# Reading Substitutions in a Minibinder Against a DUF1878 Protein

The target is a DUF1878 domain-containing protein from Eubacteriales, and the binder is a 64-residue minibinder.

Target sequence: MSFKELTKYRMQLLKVLSEKEFSLDFHIFAMEAVQDAQYISEEDAENVAKLIVDCANAGDGEDEIIEKARFKVDYEKYVFGVKKALYGLGVEDGRVENLMSLYKEDLMNAFNHGWSAECVAENMNDDY

Starting binder sequence, the first baseline: NIMKELEIEELEEEIEGLKAIIEQIREAGDASQPTLLHLRLTFFDIGANKRRIFELEEEMRREQ

In silico complex, binder last:
């Protein structure tokens, strides 16, 4: 994947931020949200940037964009946290990816119900 | 892995310093273009440090 493809939406985000009047707090939020996602993966960073760009182009207000992007980043962090907890239990890479795929819908339900990443990882490892 | 653990600690200290710069920018309340550029560069540095920490942690895990 080229550098241009890896940064397409992050560059569009910078353009949108410069062209529209957003608060300083929104600038900090947007950069922080993309950064948090980038820690997980470059693809996640692009997806968060795309979400913010799309919402801004649709005319959404700052609070609405923050709510949507924060939820997306929080869930991405949760999923990453479950993977890290599985690694902490000694689960091998191939099995981690298999468990994460099998539990995809259950992960969203667990997130919405407030289960800790550690408890989810233990249940996943015990079930299989 | 002692050398990698020391590097991680240094990176974490650098990240805290960079976060303090972001808080100074937030407190000043200046949304001028030079400040927004400084903010952008500060976040870039934090991200690079966090990525390096992740890579070191993965290397330590795979070596065990």
């Amino acid at each position: 994947m080229s550098f241009k493809e890896l940064t397409k939406y992050r560059m569009q985000l910078l353009k949108v931020l410069s062209e529209k009047e957003f608060s300083l707090d929104f600038h900090i939020f947007a950069m922080e949200a993309v950064q948090d996602a980038q820690y997980i993966s470059e693809e996640d960073a692009e997806n968060v940037a795309k979400l913010i760009v799309d919402c801004a182009n649709a005319g959404d207000g700052e609070d609405e964009i923050i709510e949507k992007a924060r939820f997306k980043v929080d869930y991405e962090k949760y999923v990453f946290g479950v993977k890290k907890a599985l690694y902490g239990l000694g689960v091998e890479d191939g099995r981690v990816e298999n468990l994460m795929s099998l539990y995809k819908e259950d992960l969203m339900n667990a997130f919405n119900h407030g289960w800790s990443a550690e408890c989810v990882a233990e249940n996943m490892n015990d079930d299989y | 892995n002692i050398m990698k653990e020391l590097e991680i600690e240094e990176l974490e200290e650098e990240i805290e310093g960079l976060k303090a710069i972001i808080e100074q920018i937030r407190e000043a309340g200046d949304a001028s273009q030079p400040t927004l550029l400084h903010l952008r560069l500060t976040f870039f540095d934090i991200g690079a440090n966090k990525r390096r920490i992740f890579e070191l942690e993965e290397e330590m895990r795979r070596e065990q």

Every structure and every change in binding described here is a model's prediction; none has been measured.

## 1. Phe43→Trp and Gly47→Asn

In the binder's second helix, Phe43 packs against the target's Ile28, Met31, Glu32 and Gln35, and its backbone hydrogen-bonds to Gln35. Gly47, one turn along, only grazes Gln35. What happens when Phe43 becomes Trp and Gly47 becomes Asn?

The predicted effect is negative, so the starting design remains the baseline. The model gives no reliable placement for the variant, so its new contacts can't be read. Both new side chains are larger than the old ones, and crowding is a possible reason, but the pair doesn't show which substitution matters.

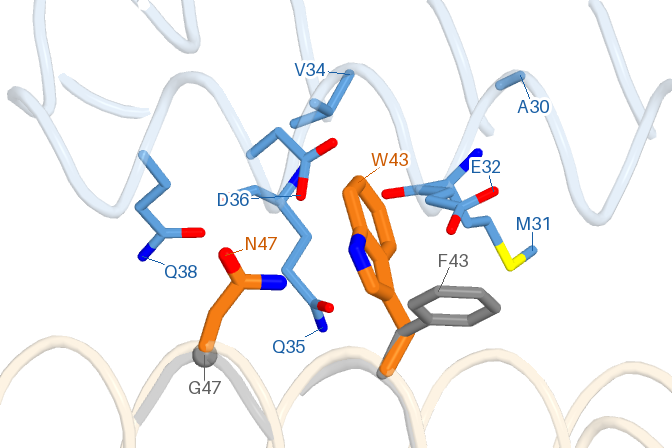
Close-up of Phe43→Trp and Gly47→Asn, with the variant laid onto the earlier design's pose; old side chains are gray, new ones orange, and target residues, including Met31, Glu32, Gln35 and Gln38, blue. These views use one predicted model apiece and draw its polar contacts as dashes; a bond that most other predictions lack is treated as absent in the text.

## 2. Glu58→Asp

Glu58 lies late in the binder's second helix and has no lasting contact with the target. Does shortening it to Asp, with the negative charge kept, change anything?

The substitution is predicted to be neutral, and the baseline stays. Asp58 doesn't touch the target either. Elsewhere, the binder's Arg26 gains a salt bridge with the target's Glu32, while Lys50 loses its salt bridge with Asp36, Phe43 loses Ile28 and Phe54 loses Tyr39. A like-charged swap at a position without contacts plausibly has little to act on.

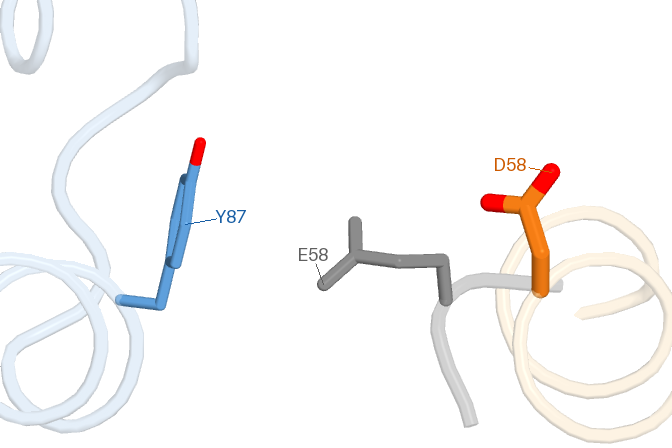
Close-up of Glu58→Asp, with the target's Tyr87.

## 3. Leu36→Met and Arg51→Trp

Leu36, near the start of the second helix, packs against the target's His27. Arg51, farther along, lightly touches Gln38, Tyr39, Ile40 and Glu42. How does the binder fare with Met36 and Trp51 together?

Computed binding goes down, and the baseline is unchanged. The variant's placement is too uncertain to say what either new side chain touches. Met is still hydrophobic, whereas Trp replaces a positive charge with a bulky aromatic ring near the target's Glu42. That makes Trp51 a reasonable suspect, but the trial can't separate the two.

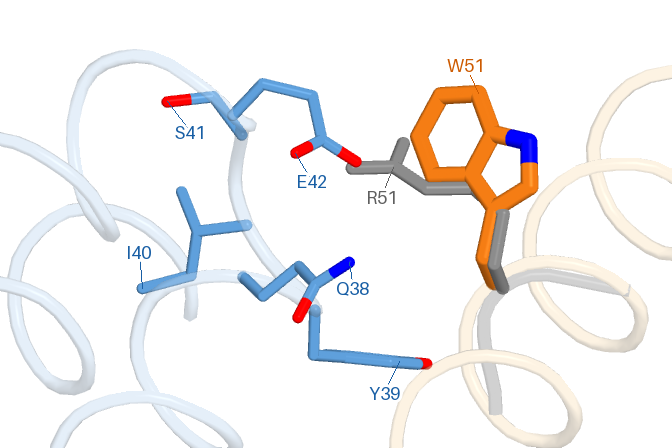
Close-up of Arg51→Trp, with the variant laid onto the earlier design's pose and the target's Gln38, Tyr39, Ile40, Ser41 and Glu42.

## 4. Arg51→Gln

Here Arg51 changes alone, from the same light contacts with the target's Gln38, Tyr39, Ile40 and Glu42. Does the binder need its positive charge?

This substitution is predicted to be harmless, neither helping nor hurting, and the baseline stays. Gln51 makes no lasting contact, and the binder's Phe43 loses its packing on Gln35. Because Arg51 is only loosely engaged in this baseline, removing its charge probably costs little.

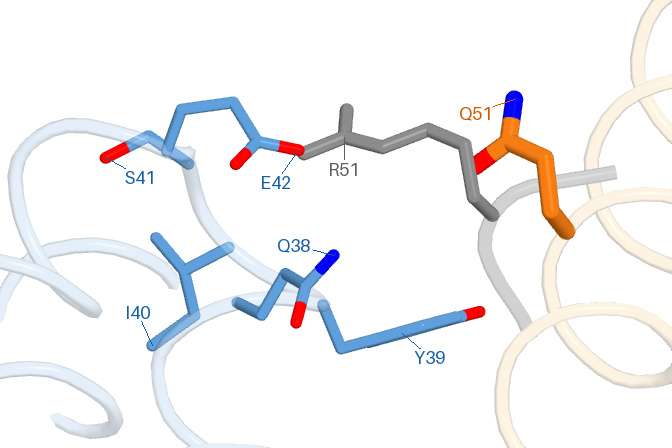
Close-up of Arg51→Gln, with the target's Gln38, Tyr39, Ile40, Ser41 and Glu42.

## 5. Phe44→Tyr and Phe54→Arg

Phe44, in the second helix, has no lasting contact with the target. Phe54, later in that helix, packs against the target's Tyr39 and Phe80. What does it mean for binding if Phe44 gains a hydroxyl and Phe54 becomes a long, charged Arg?

The pair is predicted to be beneficial, and this variant becomes the new baseline. Tyr44 still has no lasting contact. Arg54 keeps its packing on Tyr39, gives up Phe80, and gains a side-chain hydrogen bond to the backbone of Tyr39. That added polar contact may explain the gain, though the two substitutions were not tested apart.

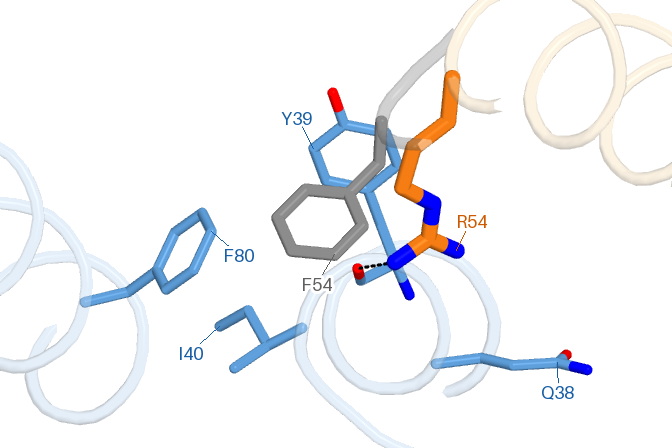
Close-up of Phe54→Arg, with the target's Gln38, Tyr39, Ile40 and Phe80.

## 6. Arg26→Gln, Leu36→Phe and Arg51→Gln

Arg26, in the binder's first helix, forms a salt bridge with the target's Asp25 and packs against Ile28. Leu36 packs against His27, and Arg51 only brushes Gln38. Can the interface absorb Gln26, Phe36 and Gln51 at once?

The predicted effect is strongly negative, and the baseline holds. No new contacts can be assigned with confidence. Gln26 can't form the salt bridge that Arg26 made, which may contribute, but Phe36 changes at the same time and the loss can't be divided between them.

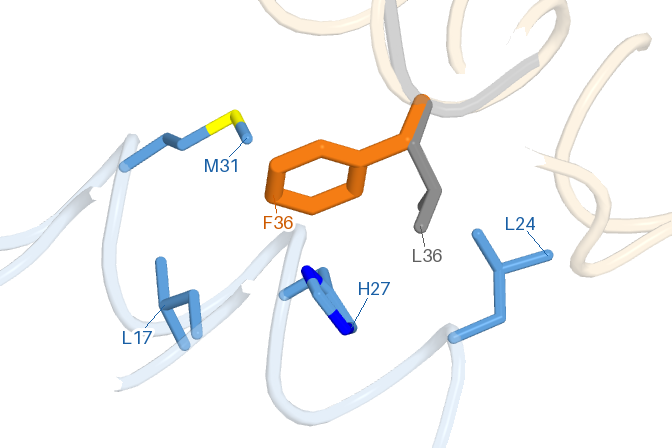
Close-up of Leu36→Phe, with the variant laid onto the earlier design's pose and the target's Leu17, Leu24, His27 and Met31.

## 7. Ile46→Leu, Gly47→Val and Arg54→Gln

All three residues sit in the second helix. Ile46 packs against the target's Gln35, Gly47 skims the same residue, and Arg54 packs on Tyr39 while hydrogen-bonding to its backbone. What follows from Leu46, Val47 and Gln54?

Computed binding goes down by a large margin, so the baseline is kept. The model leaves the new side chains without a dependable position. Ile to Leu is a mild change, while Val adds bulk where Gly had almost none and Gln removes a charge. Either of the latter two could be costly, and nothing here isolates them.

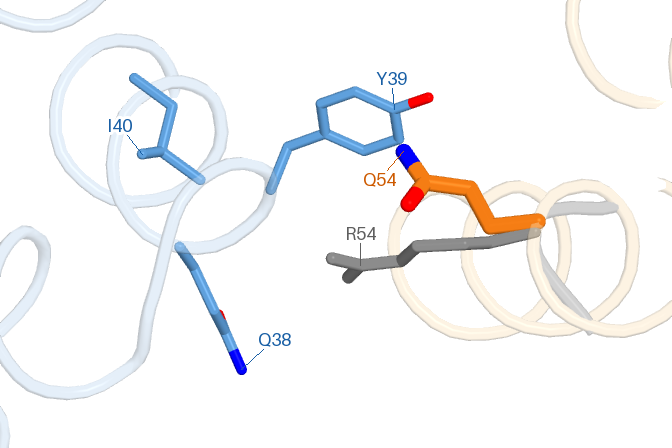
Close-up of Arg54→Gln, with the variant laid onto the earlier design's pose and the target's Gln38, Tyr39 and Ile40.

## 8. Arg26→Tyr and Asp30→Trp

Arg26 again starts with its salt bridge to the target's Asp25 and its packing on Ile28. Asp30, in the loop between the binder's helices, makes slight contact with Leu24. Would two aromatic residues serve better here?

The pair is predicted to be strongly deleterious, and the baseline stays. The new contacts remain unresolved. Tyr26 lacks the positive charge that faces Asp25, which is one likely cost; the much larger Trp30 may be another.

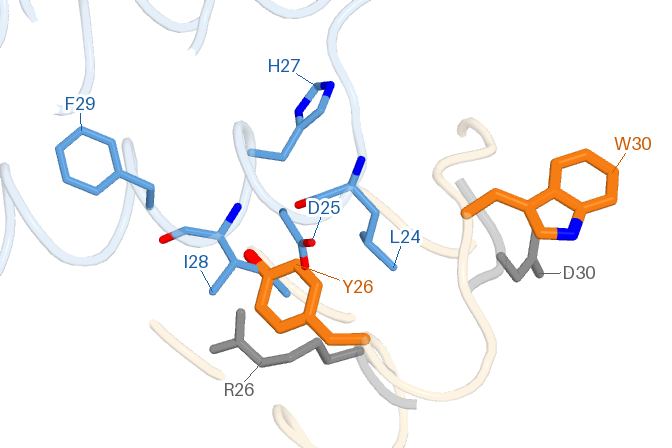
Close-up of Arg26→Tyr and Asp30→Trp, with the variant laid onto the earlier design's pose and the target's Leu24, Asp25, His27, Ile28 and Phe29.

## 9. Arg51→Tyr

Arg51, alone once more, has only a faint contact with the target's Gln38 in this baseline. Does an aromatic side chain find more to hold?

The predicted effect is neutral, and the baseline doesn't move. Tyr51 makes no lasting contact with the target. As with Gln at this position, the likely reason is that little was at stake in the first place.

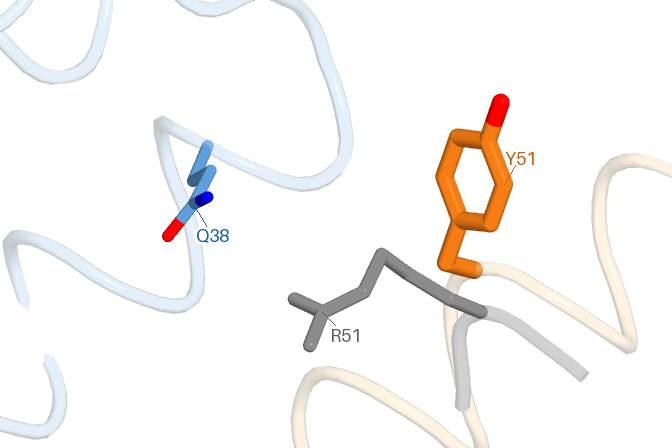
Close-up of Arg51→Tyr, with the target's Gln38.

## 10. Arg26→Lys, Leu36→His and Arg40→Lys

Arg26 bridges to the target's Asp25 and packs on Ile28, Leu36 packs on His27, and Arg40, in the second helix, packs on Leu14 and Met31. Two of these substitutions keep a positive charge, while His36 replaces a hydrophobic side chain. Is that conservative enough?

The trio is predicted to be very harmful, and the baseline survives. Its contacts can't be read from an unsettled model. Since Lys26 and Lys40 preserve charge, the more polar His36 is a plausible weak point, but this remains an inference from a combined change.

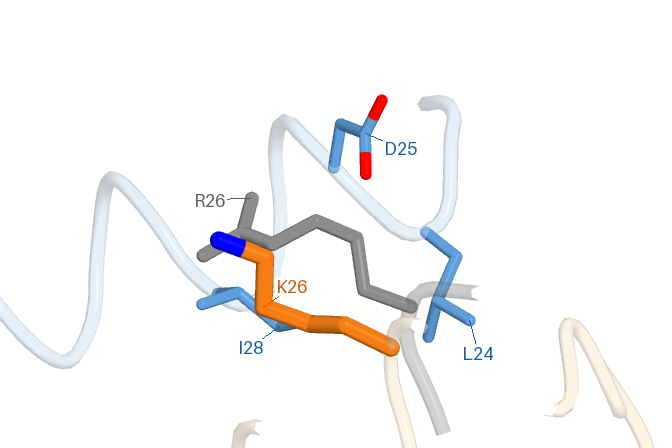
Close-up of Arg26→Lys, with the target's Leu24, Asp25 and Ile28.

## 11. Leu36→Gly, Phe43→Met and Arg51→Tyr

Leu36 packs on the target's His27. Phe43 covers Ile28, Met31, Glu32 and Gln35, with its backbone hydrogen-bonded to Gln35. Arg51 scarcely reaches Gln38. What is the result of Gly36, Met43 and Tyr51?

Computed binding drops sharply, leaving the baseline in place. The replacement contacts are not defined. Arg51→Tyr is neutral when made alone, so the damage more likely comes from losing the Leu36 side chain, the Phe43 ring, or both.

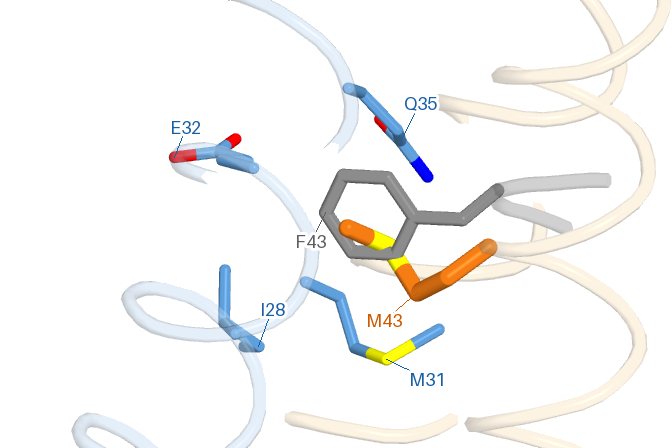
Close-up of Phe43→Met, with the target's Ile28, Met31, Glu32 and Gln35.

## 12. Lys50→Ile

Lys50, in the second helix, has only slight contact with the target's Gln35 and Asp36. What if its charge gives way to a compact hydrophobic side chain?

The substitution is predicted to be helpful, and the Ile50 variant becomes the baseline. Ile50 packs on Gln35, Gln38 and Tyr39. The binder's Arg26 trades its salt bridge with Asp25 for one with Glu32, Gly47 gains a backbone hydrogen bond to Gln38, and Phe43 loses its own to Gln35. Binder Glu23 also comes near Glu32, an unfavorable pairing of like charges. The broader packing at position 50 probably outweighs these costs.

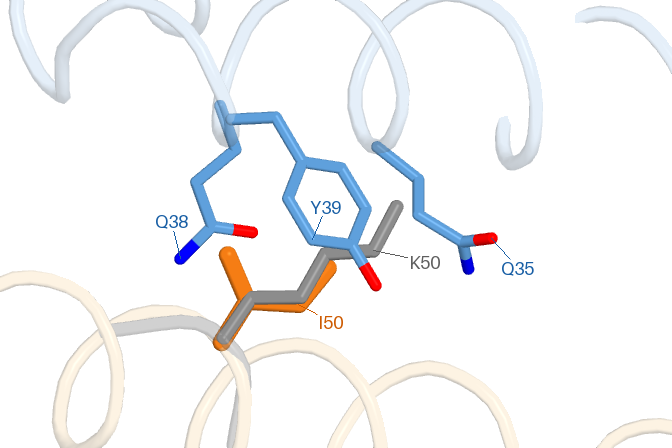
Close-up of Lys50→Ile, with the old binder laid onto the new pose and the target's Gln35, Gln38 and Tyr39.

## 13. Arg26→Lys, Arg40→Phe and Ile50→Lys

Arg26 now packs on the target's Ile28 and bridges to Glu32. Arg40 packs on Leu14 and Met31, and Ile50 on Gln35, Gln38 and Tyr39. The new set shortens one positive side chain, puts an aromatic ring at 40, and returns position 50 to Lys. Where does computed binding go?

It goes up, and this triple variant becomes the baseline. The binder shifts on the target. Lys26 keeps Ile28 but not the salt bridge, Lys50 keeps only Tyr39, and Phe40 packs on Phe3, Arg10, Met11 and Met31. Nearby, Gln33 hydrogen-bonds to Ser18, Leu37 reaches Leu14 and Leu41 reaches Phe3, while Ile25 loses Leu24 and Leu39 loses Ile28. Phe40's hydrophobic contacts are the likeliest source of the gain, though the three substitutions arrive together.

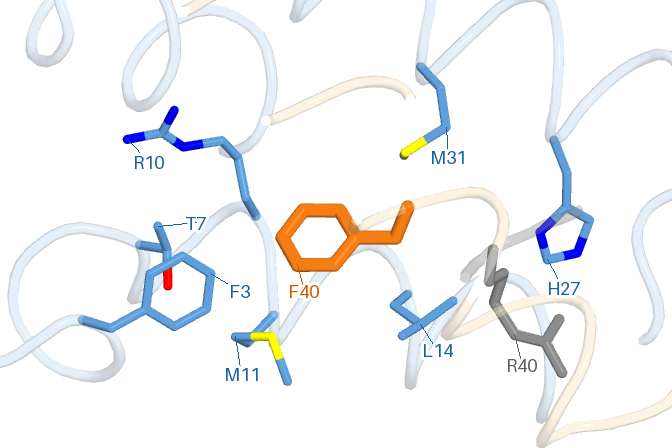
Close-up of Arg40→Phe, with the target's Phe3, Thr7, Arg10, Met11, Leu14, His27 and Met31.

## 14. Glu58→Asp

In the shifted pose, Glu58 comes just close enough to touch the target's Phe80. Does the shorter Asp matter now?

It is predicted to be neutral, and the baseline remains. Asp58 has no lasting contact, and the binder's Lys50 loses its packing on Tyr39. The original contact was slight, which fits the small effect.

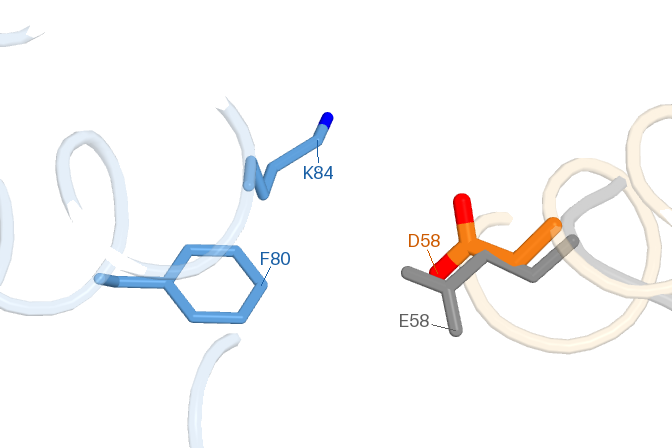
Close-up of Glu58→Asp, with the target's Phe80 and Lys84.

## 15. Leu37→Met and Tyr44→Asn

Leu37 packs on the target's Leu14. Tyr44, idle when first introduced, now packs on Phe3, Thr7, Arg10 and Gln38, and its backbone hydrogen-bonds to Gln38. How much depends on these two side chains?

The predicted effect is severely negative, and the baseline stands. Met37 still packs on Leu14. Asn44 keeps the backbone hydrogen bond but none of the packing, and Phe43 loses Gln35. The missing aromatic ring at 44 is therefore the likelier cause, although Met37 isn't cleared.

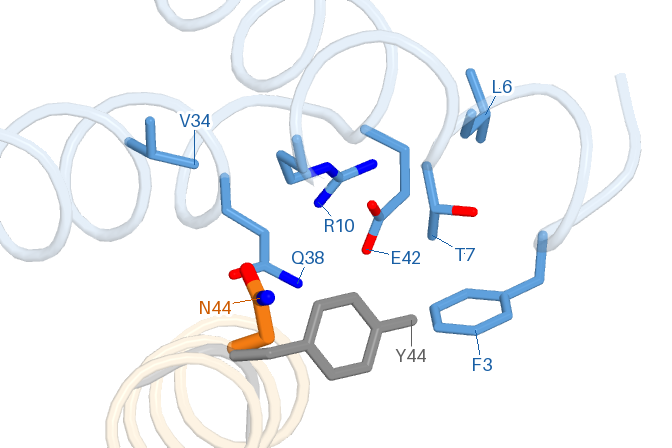
Close-up of Tyr44→Asn, with the target's Phe3, Leu6, Thr7, Arg10, Val34, Gln38 and Glu42.

## 16. Leu36→Ala, Phe40→Ser and Leu41→Glu

Leu36 packs on the target's His27, Phe40 on Phe3, Arg10, Met11 and Met31, and Leu41 on Phe3. Can this face of the second helix do with less hydrophobic surface?

The trio is predicted to be highly deleterious, so the baseline is retained. Ala36 makes only marginal contact with Leu14 and His27, Ser40 reaches just Leu14 and Met31, and Glu41 has no lasting contact. Leu37 also loses Leu14, and Tyr44 loses Thr7. Arg51 gains Ser41 but loses its hydrogen bond to the Gln38 backbone. Reduced hydrophobic packing is the probable reason, shared among the three in unknown proportions.

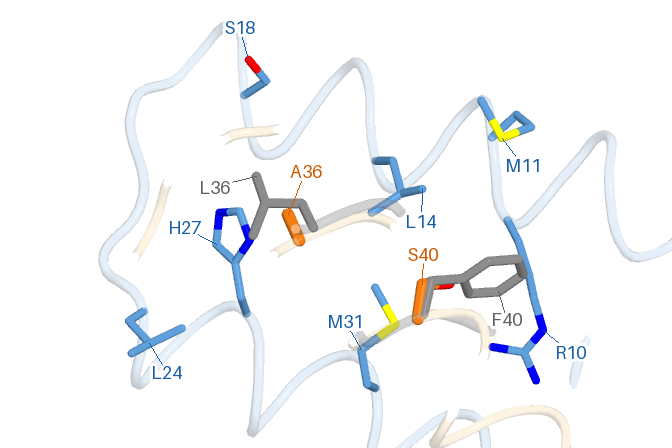
Close-up of Phe40→Ser and Leu36→Ala, with the target's Arg10, Met11, Leu14, Ser18, Leu24, His27 and Met31.

## 17. Leu39→Val

Leu39, in the second helix, lies at the margin of the target's Leu24 and Ile28. Is a smaller hydrophobic side chain enough?

Computed binding is essentially level, and the baseline is kept. Val39 packs on Ile28 and Met31, Ile25 regains Leu24, Phe43 regains Ile28, and Lys50 hydrogen-bonds to Gln35. Against that, Leu41 loses Phe3 and Phe43 loses its backbone hydrogen bond to Gln35. These gains and losses may roughly cancel.

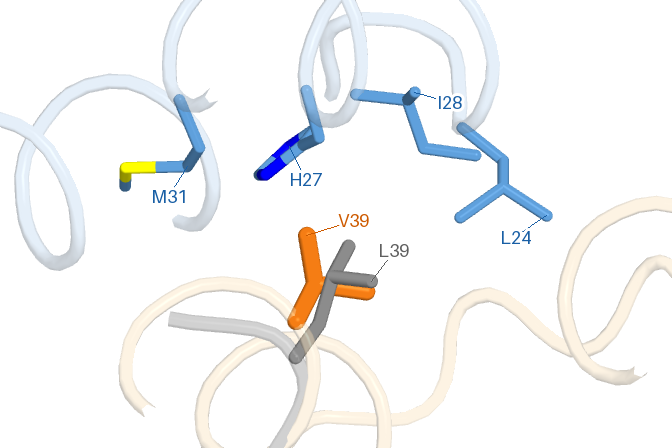
Close-up of Leu39→Val, with the target's Leu24, His27, Ile28 and Met31.

## 18. Gln33→Asn, Lys50→Phe and Arg51→Asn

Gln33, at the start of the second helix, hydrogen-bonds to the target's Ser18, and Lys50 packs on Tyr39. Arg51 is now well engaged: it packs on Tyr39 and Glu42, bridges to Glu42, and hydrogen-bonds to the Gln38 backbone. What do Asn33, Phe50 and Asn51 do to this arrangement?

Together they are predicted to be severely harmful, and the baseline is unchanged. Asn33 loses Ser18, Phe50 still packs on Tyr39, and Asn51 keeps only a hydrogen bond to Glu42. Leu39 gains His27 and Ile28, but Leu37 loses Leu14, and Phe40 and Leu41 lose Phe3. The lost charge pairing at 51 is a likely contributor, not a proven sole cause.

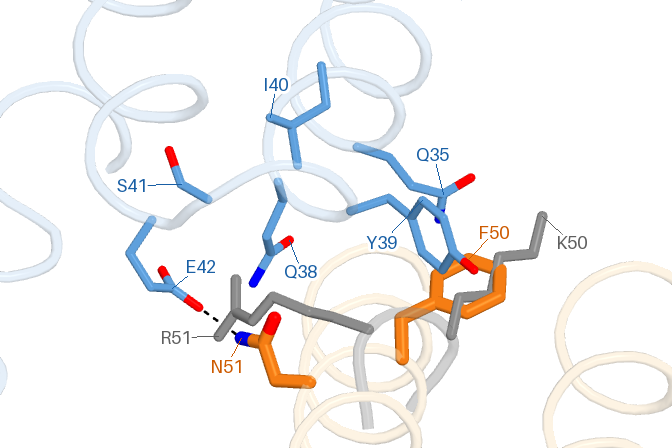
Close-up of Arg51→Asn and Lys50→Phe, with the target's Gln35, Gln38, Tyr39, Ile40, Ser41 and Glu42.

## The best design and what this target wants

The overall best is the variant from trial 13, predicted to bind far better than the start. It differs from the start by Arg26→Lys, Arg40→Phe, Phe44→Tyr and Phe54→Arg.

Final binder sequence: NIMKELEIEELEEEIEGLKAIIEQIKEAGDASQPTLLHLFLTFYDIGANKRRIRELEEEMRREQ

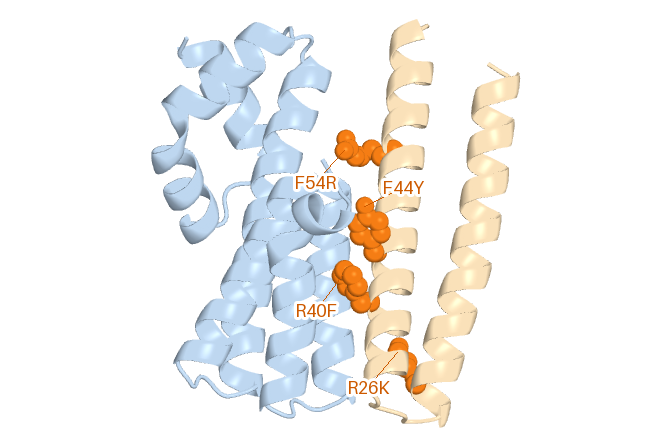
The whole final complex, with the target pale blue, the binder pale orange, and the side chains that differ from the start shown as orange spheres.

The predictions favor a second helix with a hydrophobic and aromatic face. Positions 36, 37 and 41 carry Leu against the target's His27, Leu14 and Phe3. Every replacement tried at 36 accompanies a loss, but always alongside other substitutions. Phe40 and Tyr44 surround Phe3 and Arg10, and trials that strip either ring fare much worse. Phe43 is best kept: neither Trp nor Met appears in a successful combination.

Toward the helix's far end, polar and charged side chains suit the target's Tyr39 and Glu42. Arg54 appears useful, again on combined evidence. Arg51 tolerates replacement while loosely held, but its fuller engagement in the final design argues for caution. Position 50 is flexible: Ile helps in one setting, and Lys serves in the best design. In the first helix, Lys26 works in the final pose, while Gln and Tyr appear only in losing combinations.

The predictions advise against polar or shrunken side chains on the hydrophobic face, and against added bulk at Gly47, with the reminder that these warnings come from grouped substitutions. Positions 39 and 58 tolerate the small changes tried, so they offer less leverage.